Mutating a nanobody against adenosylcobinamide kinase

The target is adenosylcobinamide kinase from Bacillota, possibly a single domain of it: MVLIIGGAYQGKTEAALEIAGKEPDRVMNRVHEWIRGRMEAGADQDEIRDELFAIAEHRKDMIFVADEIGCGIVPVDAFERKYRETAGRILCDLAKQADEVYRVVAGIPGKIKG

The starting nanobody, numbered sequentially rather than by an antibody scheme, is: QVQLQESGGGLVQPGGSLRLSCAASGTIISPIGMGWYRQAPGKERELVASIQWDGETYYAESVEGRFTISRDNVKNTLYLQMNSLKPEDTAMYYCRDSVRGSWGQGTQVTVSS

This is the structural model for those sequences.
Amino acid sequence: MVLIIGGAYQGKTEAALEIAGKEPDRVMNRVHEWIRGRMEAGADQDEIRDELFAIAEHRKDMIFVADEIGCGIVPVDAFERKYRETAGRILCDLAKQADEVYRVVAGIPGKIKG
Amino acid sequence: QVQLQESGGGLVQPGGSLRLSCAASGTIISPIGMGWYRQAPGKERELVASIQWDGETYYAESVEGRFTISRDNVKNTLYLQMNSLKPEDTAMYYCRDSVRGSWGQGTQVTVSS
């Protein structure tokens, strides 16, 4: 699978759609918000990671798109600190599994793996 | 596994409308992404419309402005509203989870005078 990361509003979705071509259903957008939603529903890190890996196993040409989490001021709220850590660890696991990883900065995708 | 059942097809005149439904059952796929595909006789299946887990939609150029995909997460049901139907829209229509590869039996749409 392909992983696309970067800060919010950096053009990650556009880069993903260019890679997807005529198959936009390859793109799972906003994976970082998906992770947040799963945590709010009570899932732990291993469960969420395993769900994302199962998706990639069923469809090997998936393109995951996520904001990088963990830059900036450390949150006061305990859930937000846990989210920051959990999302970061899951994205690292995805990057290790990915065939290609792109980081998008200011609308410019750069391949950092593959 | 996700099991998908299409319905709502039929015979309609050019310019008419149909609403297709897809009932989804299963354990993991919602809210990943879903889509409608179609296959005319002698042609390959083609993506018609898709909807992402966050509600973003995509349409094939041939149906944009005429078809609307929507999703009811409470009922776990996918819809395709088809307006201004043309004979070229005649096909078997299938719903699909973006991840799973299984195809149901589909629902036939025939646009003919």
């Amino acid at each position: 699978m392909v992983l696309i990361i970067g800060g919010a509003y950096q053009g990650k979705t556009e880069a993903a759609l260019e890679i997807a071509g005529k198959e936009p259903d390859r793109v799972m957008n906003r994976v970082h918000e998906w992770i947040r939603g799963r945590m709010e529903a009570g899932a732990d890190q291993d469960e969420i990671r395993d769900e994302l890996f199962a998706i990639a196993e069923h469809r090997k040409d998936m393109i995951f798109v996520a904001d990088e989490i963990g830059c900036g001021i450390v949150p006061v709220d305990a859930f937000e600190r846990k989210y920051r850590e959990t999302a970061g660890r899951i994205l690292c696991d995805l990057a290790k599994q990915a065939d290609e990883v792109y980081r998008v900065v200011a609308g410019i995708p750069g391949k950092i793996k593959g | 596994q996700v099991q998908l059942q299409e319905s709502g097809g039929g015979l309609v005149q050019p310019g008419g409308s149909l609403r297709l439904s897809c009932a989804a059952s299963g354990t993991i796929i919602s809210p990943i992404g879903m889509g409608w595909y179609r296959q005319a006789p002698g042609k390959e299946r083609e993506l018609v419309a898709s909807i992402q887990w966050d509600g973003e939609t995509y349409y094939a150029e041939s149906v944009e402005g005429r078809f609307t995909i929507s999703r009811d997460n409470v009922k776990n049901t996918l819809y395709l509203q088809m307006n201004s139907l043309k004979p070229e829209d005649t096909a078997m229509y299938y719903c699909r989870d973006s991840v799973r590869g299984s195809w149901g039996q589909g629902t036939q749409v025939t646009v003919s005078s």

All structures and binding effects described here are predicted by computation, not measured at the bench.

1. The model estimates that Y58F leaves binding about the same. Y58, in the binder's CDR2, rests against target L17 and P24, whereas the phenylalanine settles into no lasting contact. Neither the hydroxyl nor this contact seems to count for much, and the starting design remains the parent sequence.

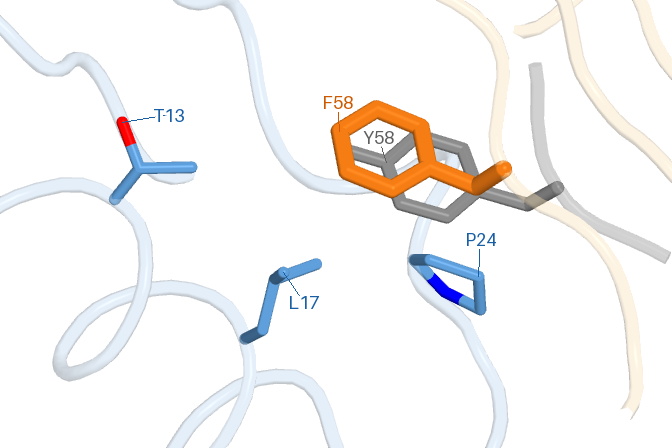
Y58F near target T13, L17 and P24, with the old side chain in gray, the new one in orange and target residues in blue. In every panel, a dashed line is a polar contact in that particular model; some don't hold up in repeat predictions, and the text doesn't count them.

2. I32Y with R100S seems, in the prediction, to make little difference to binding. In CDR1, I32 lies against a hydrophobic patch formed by target M28, W34 and I55, which the tyrosine fails to engage. In CDR3, serine only grazes target H58, as the arginine did. Binder I29 picks up target E51, perhaps offsetting the loss. Neither mutation is kept.

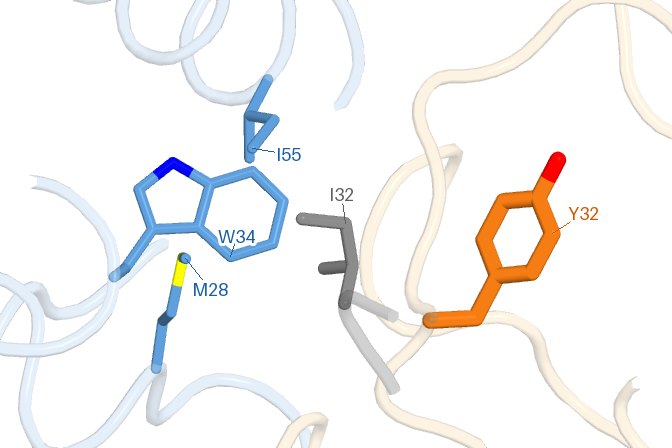
I32Y beside target M28, W34 and I55.

3. If D54P and Y58F go in together, the result is expected to roughly match the parent sequence. In CDR2, proline trades the salt bridge between D54 and target R30 for simple packing, while F58 this time holds on to target L17 and P24. Binder Q52 also reaches target D25, hydrogen bonding to its backbone, and binder E56 meets target N29. These gains may cover for the missing charge pair. The parent sequence stands.

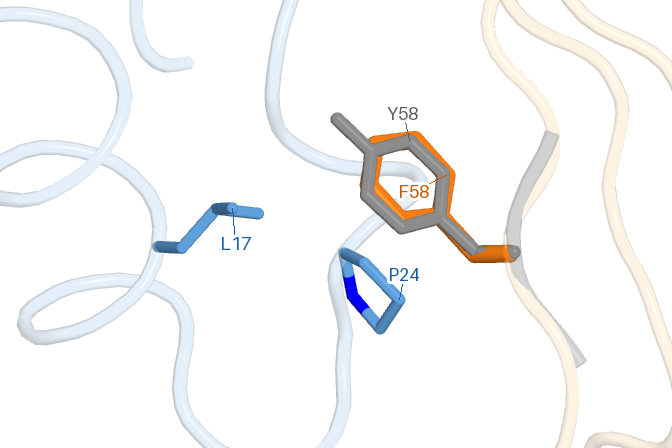
Y58F with target L17 and P24.

4. Checked in silico, I32S with R100K looks like a wash. The small, polar S32 keeps target M28 but lets go of W34 and I55. Meanwhile binder P31 moves against target I55, and K100 sits more firmly on target H58 than the arginine did. The contacts seem simply to be redistributed, and both mutations are dropped.

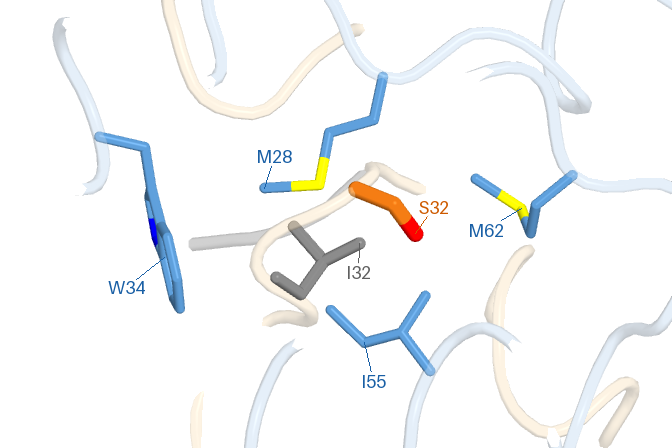
I32S among target M28, W34, I55 and M62.

5. Once S50N is made, the predicted interaction is stronger. In CDR2, S50 only brushes target P24 and D25, but the longer asparagine reaches far enough to lie against D25, where a neutral amide is a reasonable neighbor for a carboxylate. Binder P31 and I32 gain contact with target I55 and M62 respectively, and binder R96 no longer sits close to the like charge of target R59. The benefit may therefore come partly from the interface resettling. S50N joins the parent sequence.

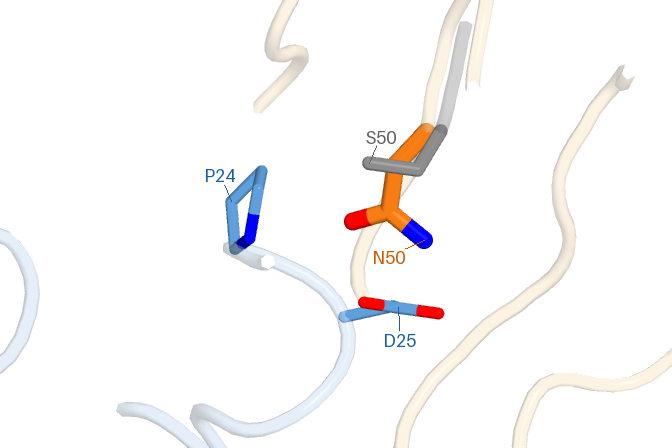
S50N next to target P24 and D25.

6. The model estimates that S98N with G101L, both in CDR3, improves binding. N98 retains the serine's backbone hydrogen bond to target R59 and adds packing against target D25. Where glycine offered no contact, L101 lies along R59, whose long aliphatic stem can suit a leucine. Binder R96 now forms a salt bridge with target D25, although it is again near R59, and binder Q52 bonds to the backbone of target N29. The credit cannot be divided between the two mutations, and both are carried forward.

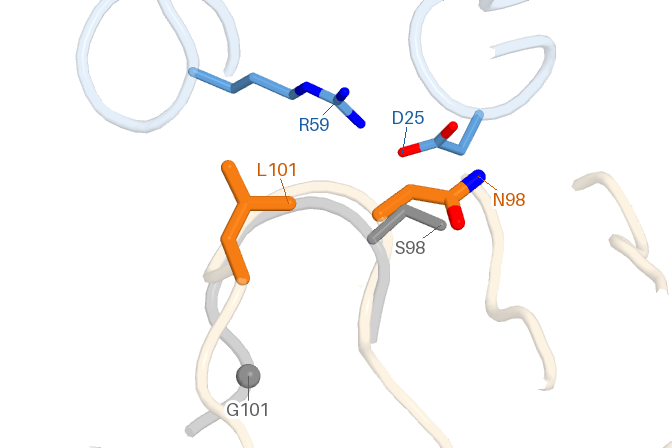
S98N and G101L with target D25 and R59.

7. P31L appears to help predicted binding. In the current parent sequence this CDR1 proline has no persistent partner. Leucine makes a backbone hydrogen bond to target W34 and lays its side chain against target R38, both in a helix. Removing the proline ring probably frees the backbone while adding nonpolar reach. Binder I32 gives up target M28 and I55, evidently an affordable price, and P31L is adopted.

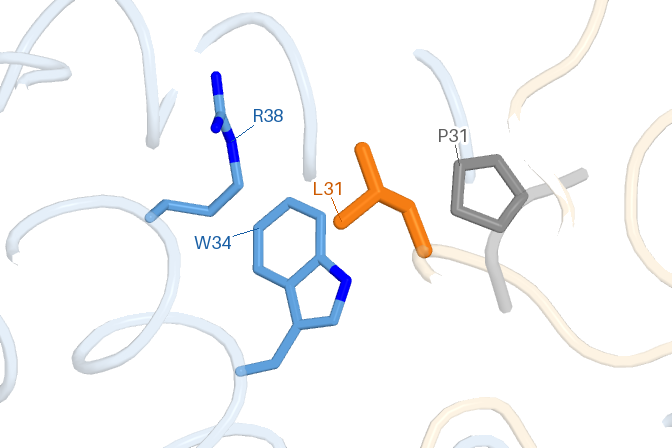
P31L beside target W34 and R38.

8. If D54E and N98K are introduced, the parent sequence is expected to be by far the better binder. D54 had a salt bridge and packing with target R30, and N98 sat against target D25 while bonding to R59. The model cannot place the mutant on the target with confidence, so there are no new contacts to interpret. Both side chains are longer, and the lysine brings positive charge near target R59, but either mutation could be responsible. Both are discarded.

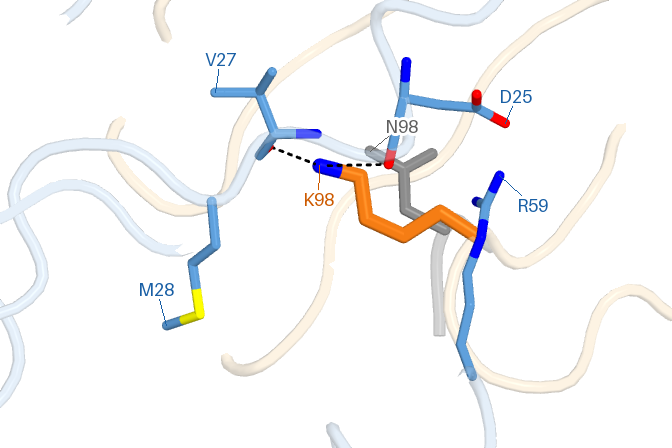
N98K with target D25, V27, M28 and R59.

9. In silico, D54W looks like a downgrade. The tryptophan lies against target N29 and R30, but the aspartate's salt bridge to R30 is gone. A small acid seems to suit this basic loop residue better than a bulky ring. Charge may not be the whole story, since proline was tolerated here alongside Y58F in an earlier parent sequence. D54 stays.

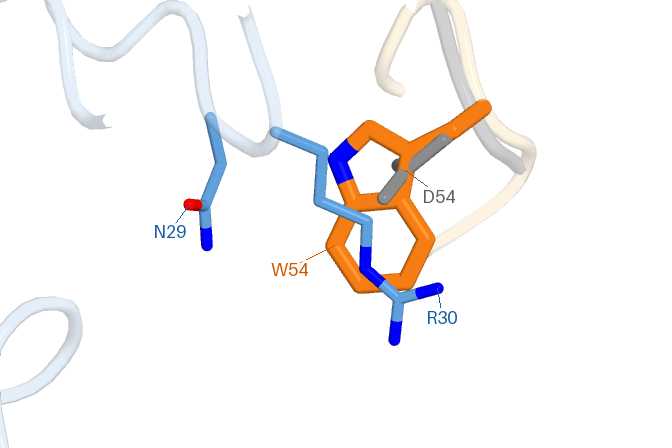
D54W against target N29 and R30.

10. Once N98R is made, the predicted interaction is badly undermined. Locally the arginine looks productive, keeping the asparagine's contacts and adding hydrogen bonds to the backbone of target D25 and V27. Its neighbors pay, however: binder N50 and R96 lose their packing and salt bridge with target D25, and binder R100 loses a hydrogen bond to target H58. The long side chain probably displaces an arrangement worth more than its own new bonds. The parent sequence keeps N98.

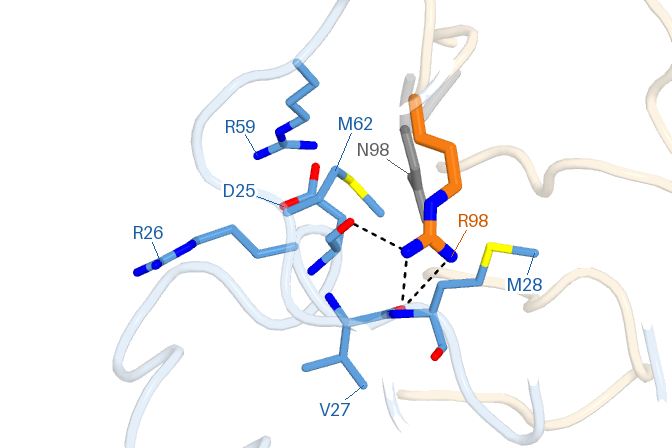
N98R among target D25, R26, V27, M28, R59 and M62.

11. The model estimates that R96Y with L101Y sharply reduces binding. Y96 removes the like-charge pairing with target R59, but also the salt bridge to target D25, which it only skims. Y101 shifts from target R59 to H58. Binder N98 loses its hold on both D25 and R59, and binder L31 leaves target R38. The two rings seem to unseat CDR3, though their effects cannot be separated, and neither is retained.

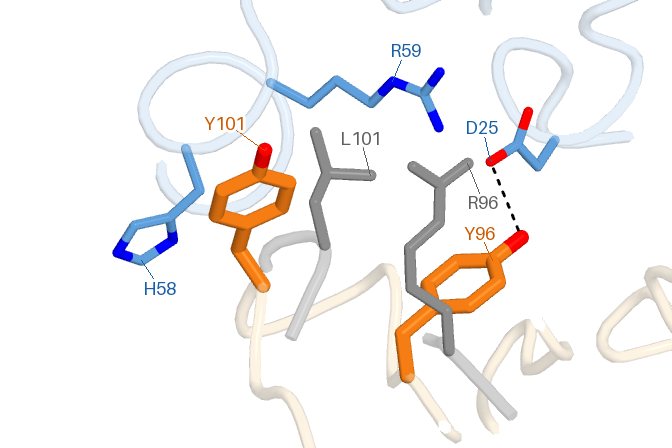
R96Y and L101Y near target D25, H58 and R59.

12. R96D with N98M seems to hurt predicted binding. M98 reproduces the asparagine's contacts, but D96 finds no partner, and an acid cannot replace arginine in a salt bridge with target D25. Binder I32 regains target M28 and I55, and framework Y37 meets target D25, while binder L31 and W53 lose target R38 and M28 respectively. The broken salt bridge is a plausible cause, though the methionine may contribute. The parent sequence is unchanged.

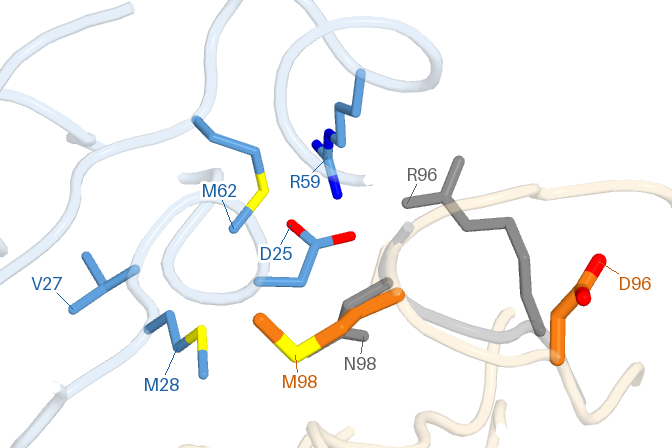
N98M and R96D with target D25, V27, M28, R59 and M62.

13. If L31E and L101F go ahead, the design is expected to fall far behind the parent sequence. One might imagine E31 pairing with target R38, but it loses that contact and keeps only the backbone bond to target W34. F101 still lies against target R59, yet the adjacent binder R100 comes away from target H58 altogether. Either change could account for the drop, and both leucines stay.

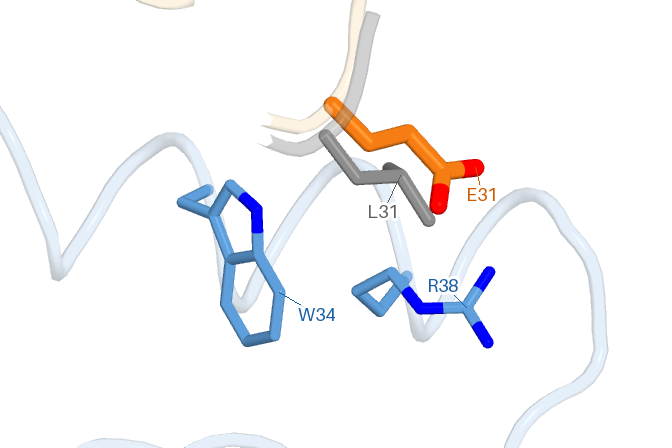
L31E beside target W34 and R38.

14. Checked in silico, N98P looks like a step down. Proline preserves both the packing against target D25 and the backbone bond to target R59, so its own contacts do not explain the result. Elsewhere, binder L31 loses target R38 and binder R100 loses its hydrogen bond to target H58. The ring may constrain CDR3 enough to shift the fit, and the mutation is set aside.

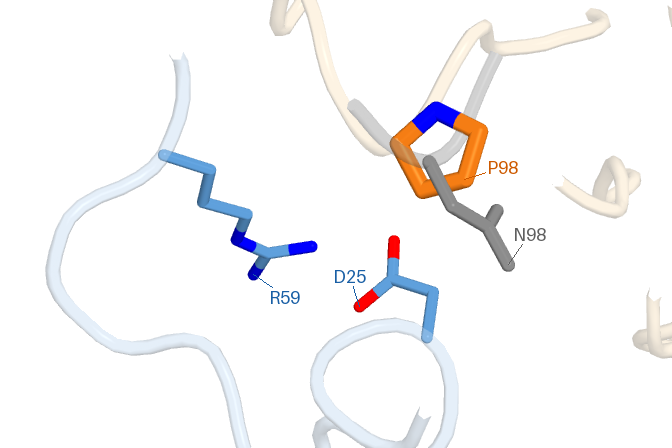
N98P with target D25 and R59.

15. Once L31A is made, the predicted interaction weakens. Alanine keeps the backbone hydrogen bond to target W34 but is too short to reach target R38, and no other contact changes. This suggests that the leucine does more than replace a proline, and that its packing against R38 matters in its own right. L31 is kept.

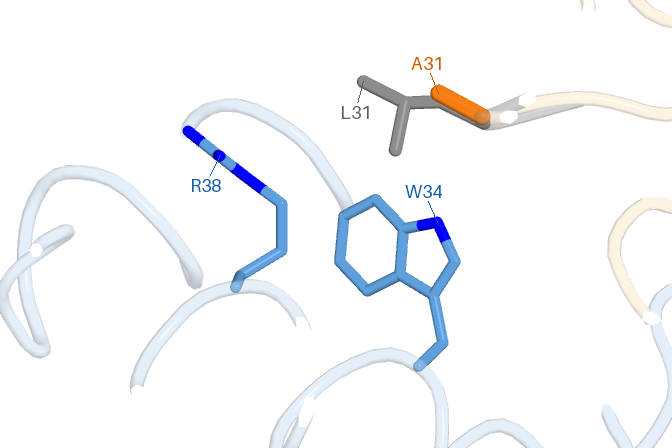
L31A near target W34 and R38.

16. The model estimates that Q52L with R100Y strengthens binding. In CDR2, leucine exchanges the glutamine's hydrogen bonds to the backbone of target P24 and V27 for nonpolar contact with V27. In CDR3, tyrosine gives up the arginine's hydrogen bond to target H58 but still lies against it, and binder W53 loses target M28. The contacts alone do not explain the gain. Leucine may be cheaper to bury, or removing a positive charge near target R59 may help. Both mutations enter the parent sequence.

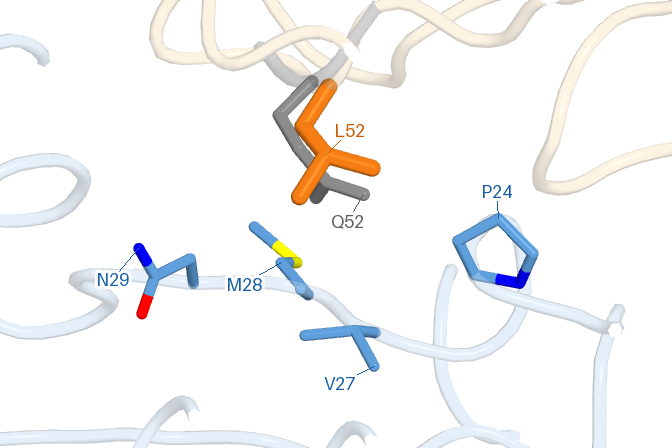
Q52L with target P24, V27, M28 and N29.

17. N50S with N98W appears to damage predicted binding severely. Both asparagines lay against target D25, with N98 also bonding through its backbone to target R59, and the mutant has no reliable modelled placement. The serine undoes an earlier gain, and tryptophan is probably too large for position 98, but their shares are unknown. Neither is taken forward.

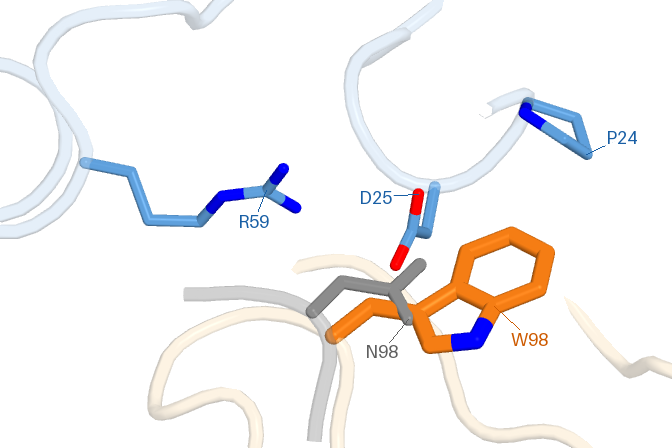
N98W near target P24, D25 and R59.

18. If N98F is made on its own, the parent sequence is expected to outperform it by a wide margin. The asparagine's contacts with target D25 and R59 give way to a complex too uncertain to interpret. A single aromatic substitution is thus enough to upset the prediction, consistent with a cramped, polar site between those charged residues. N98 remains.

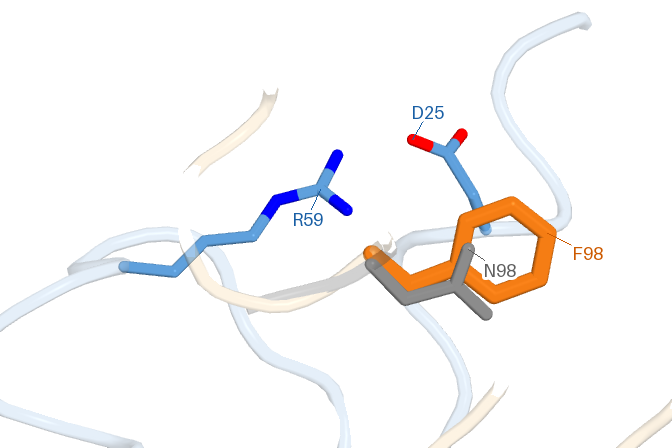
N98F with target D25 and R59.

The best design overall is the one from trial 16, carrying P31L, S50N, Q52L, S98N, R100Y and G101L. It is predicted to bind far better than the starting nanobody, with a confidently modelled interface.

Its sequence is: QVQLQESGGGLVQPGGSLRLSCAASGTIISLIGMGWYRQAPGKERELVANILWDGETYYAESVEGRFTISRDNVKNTLYLQMNSLKPEDTAMYYCRDNVYLSWGQGTQVTVSS

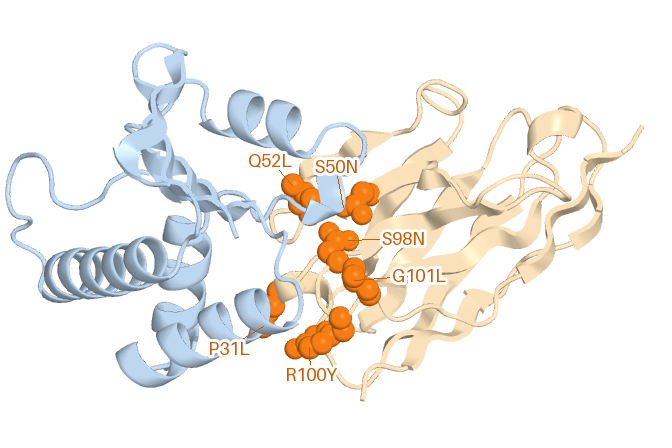
The final complex, with the target in pale blue, the binder in pale orange and side chains that differ from the start as orange spheres.

The predictions favor a binder that gathers compact, polar side chains around target D25 and R59. Asparagines at binder positions 50 and 98 lie against D25, R96 supplies its countercharge, and the backbone at 98 bonds to R59. Around this center they favor nonpolar packing: binder L31 on target R38, with a backbone bond to W34, and L52, Y100 and L101 on target V27, H58 and R59 respectively, although those three were each introduced as part of a pair. A small aspartate suits binder position 54, where it finally rests against target R30 and hydrogen bonds to N29. Binder W53 covers target R30, E33 and W34, V99 meets target I55, and framework L47 meets target P24, but none of these was varied. Binder positions 32 and 58 looked tolerant in the starting design.

The predictions argue most strongly against long, positively charged or aromatic side chains at binder position 98, and proline is also unfavorable there. They disfavor tryptophan at 54 and shortening L31. Paired mutations further caution against replacing R96, putting an acid at 31 or placing a ring at 101. A new contact here is best judged by what it costs its neighbors, especially those holding target D25.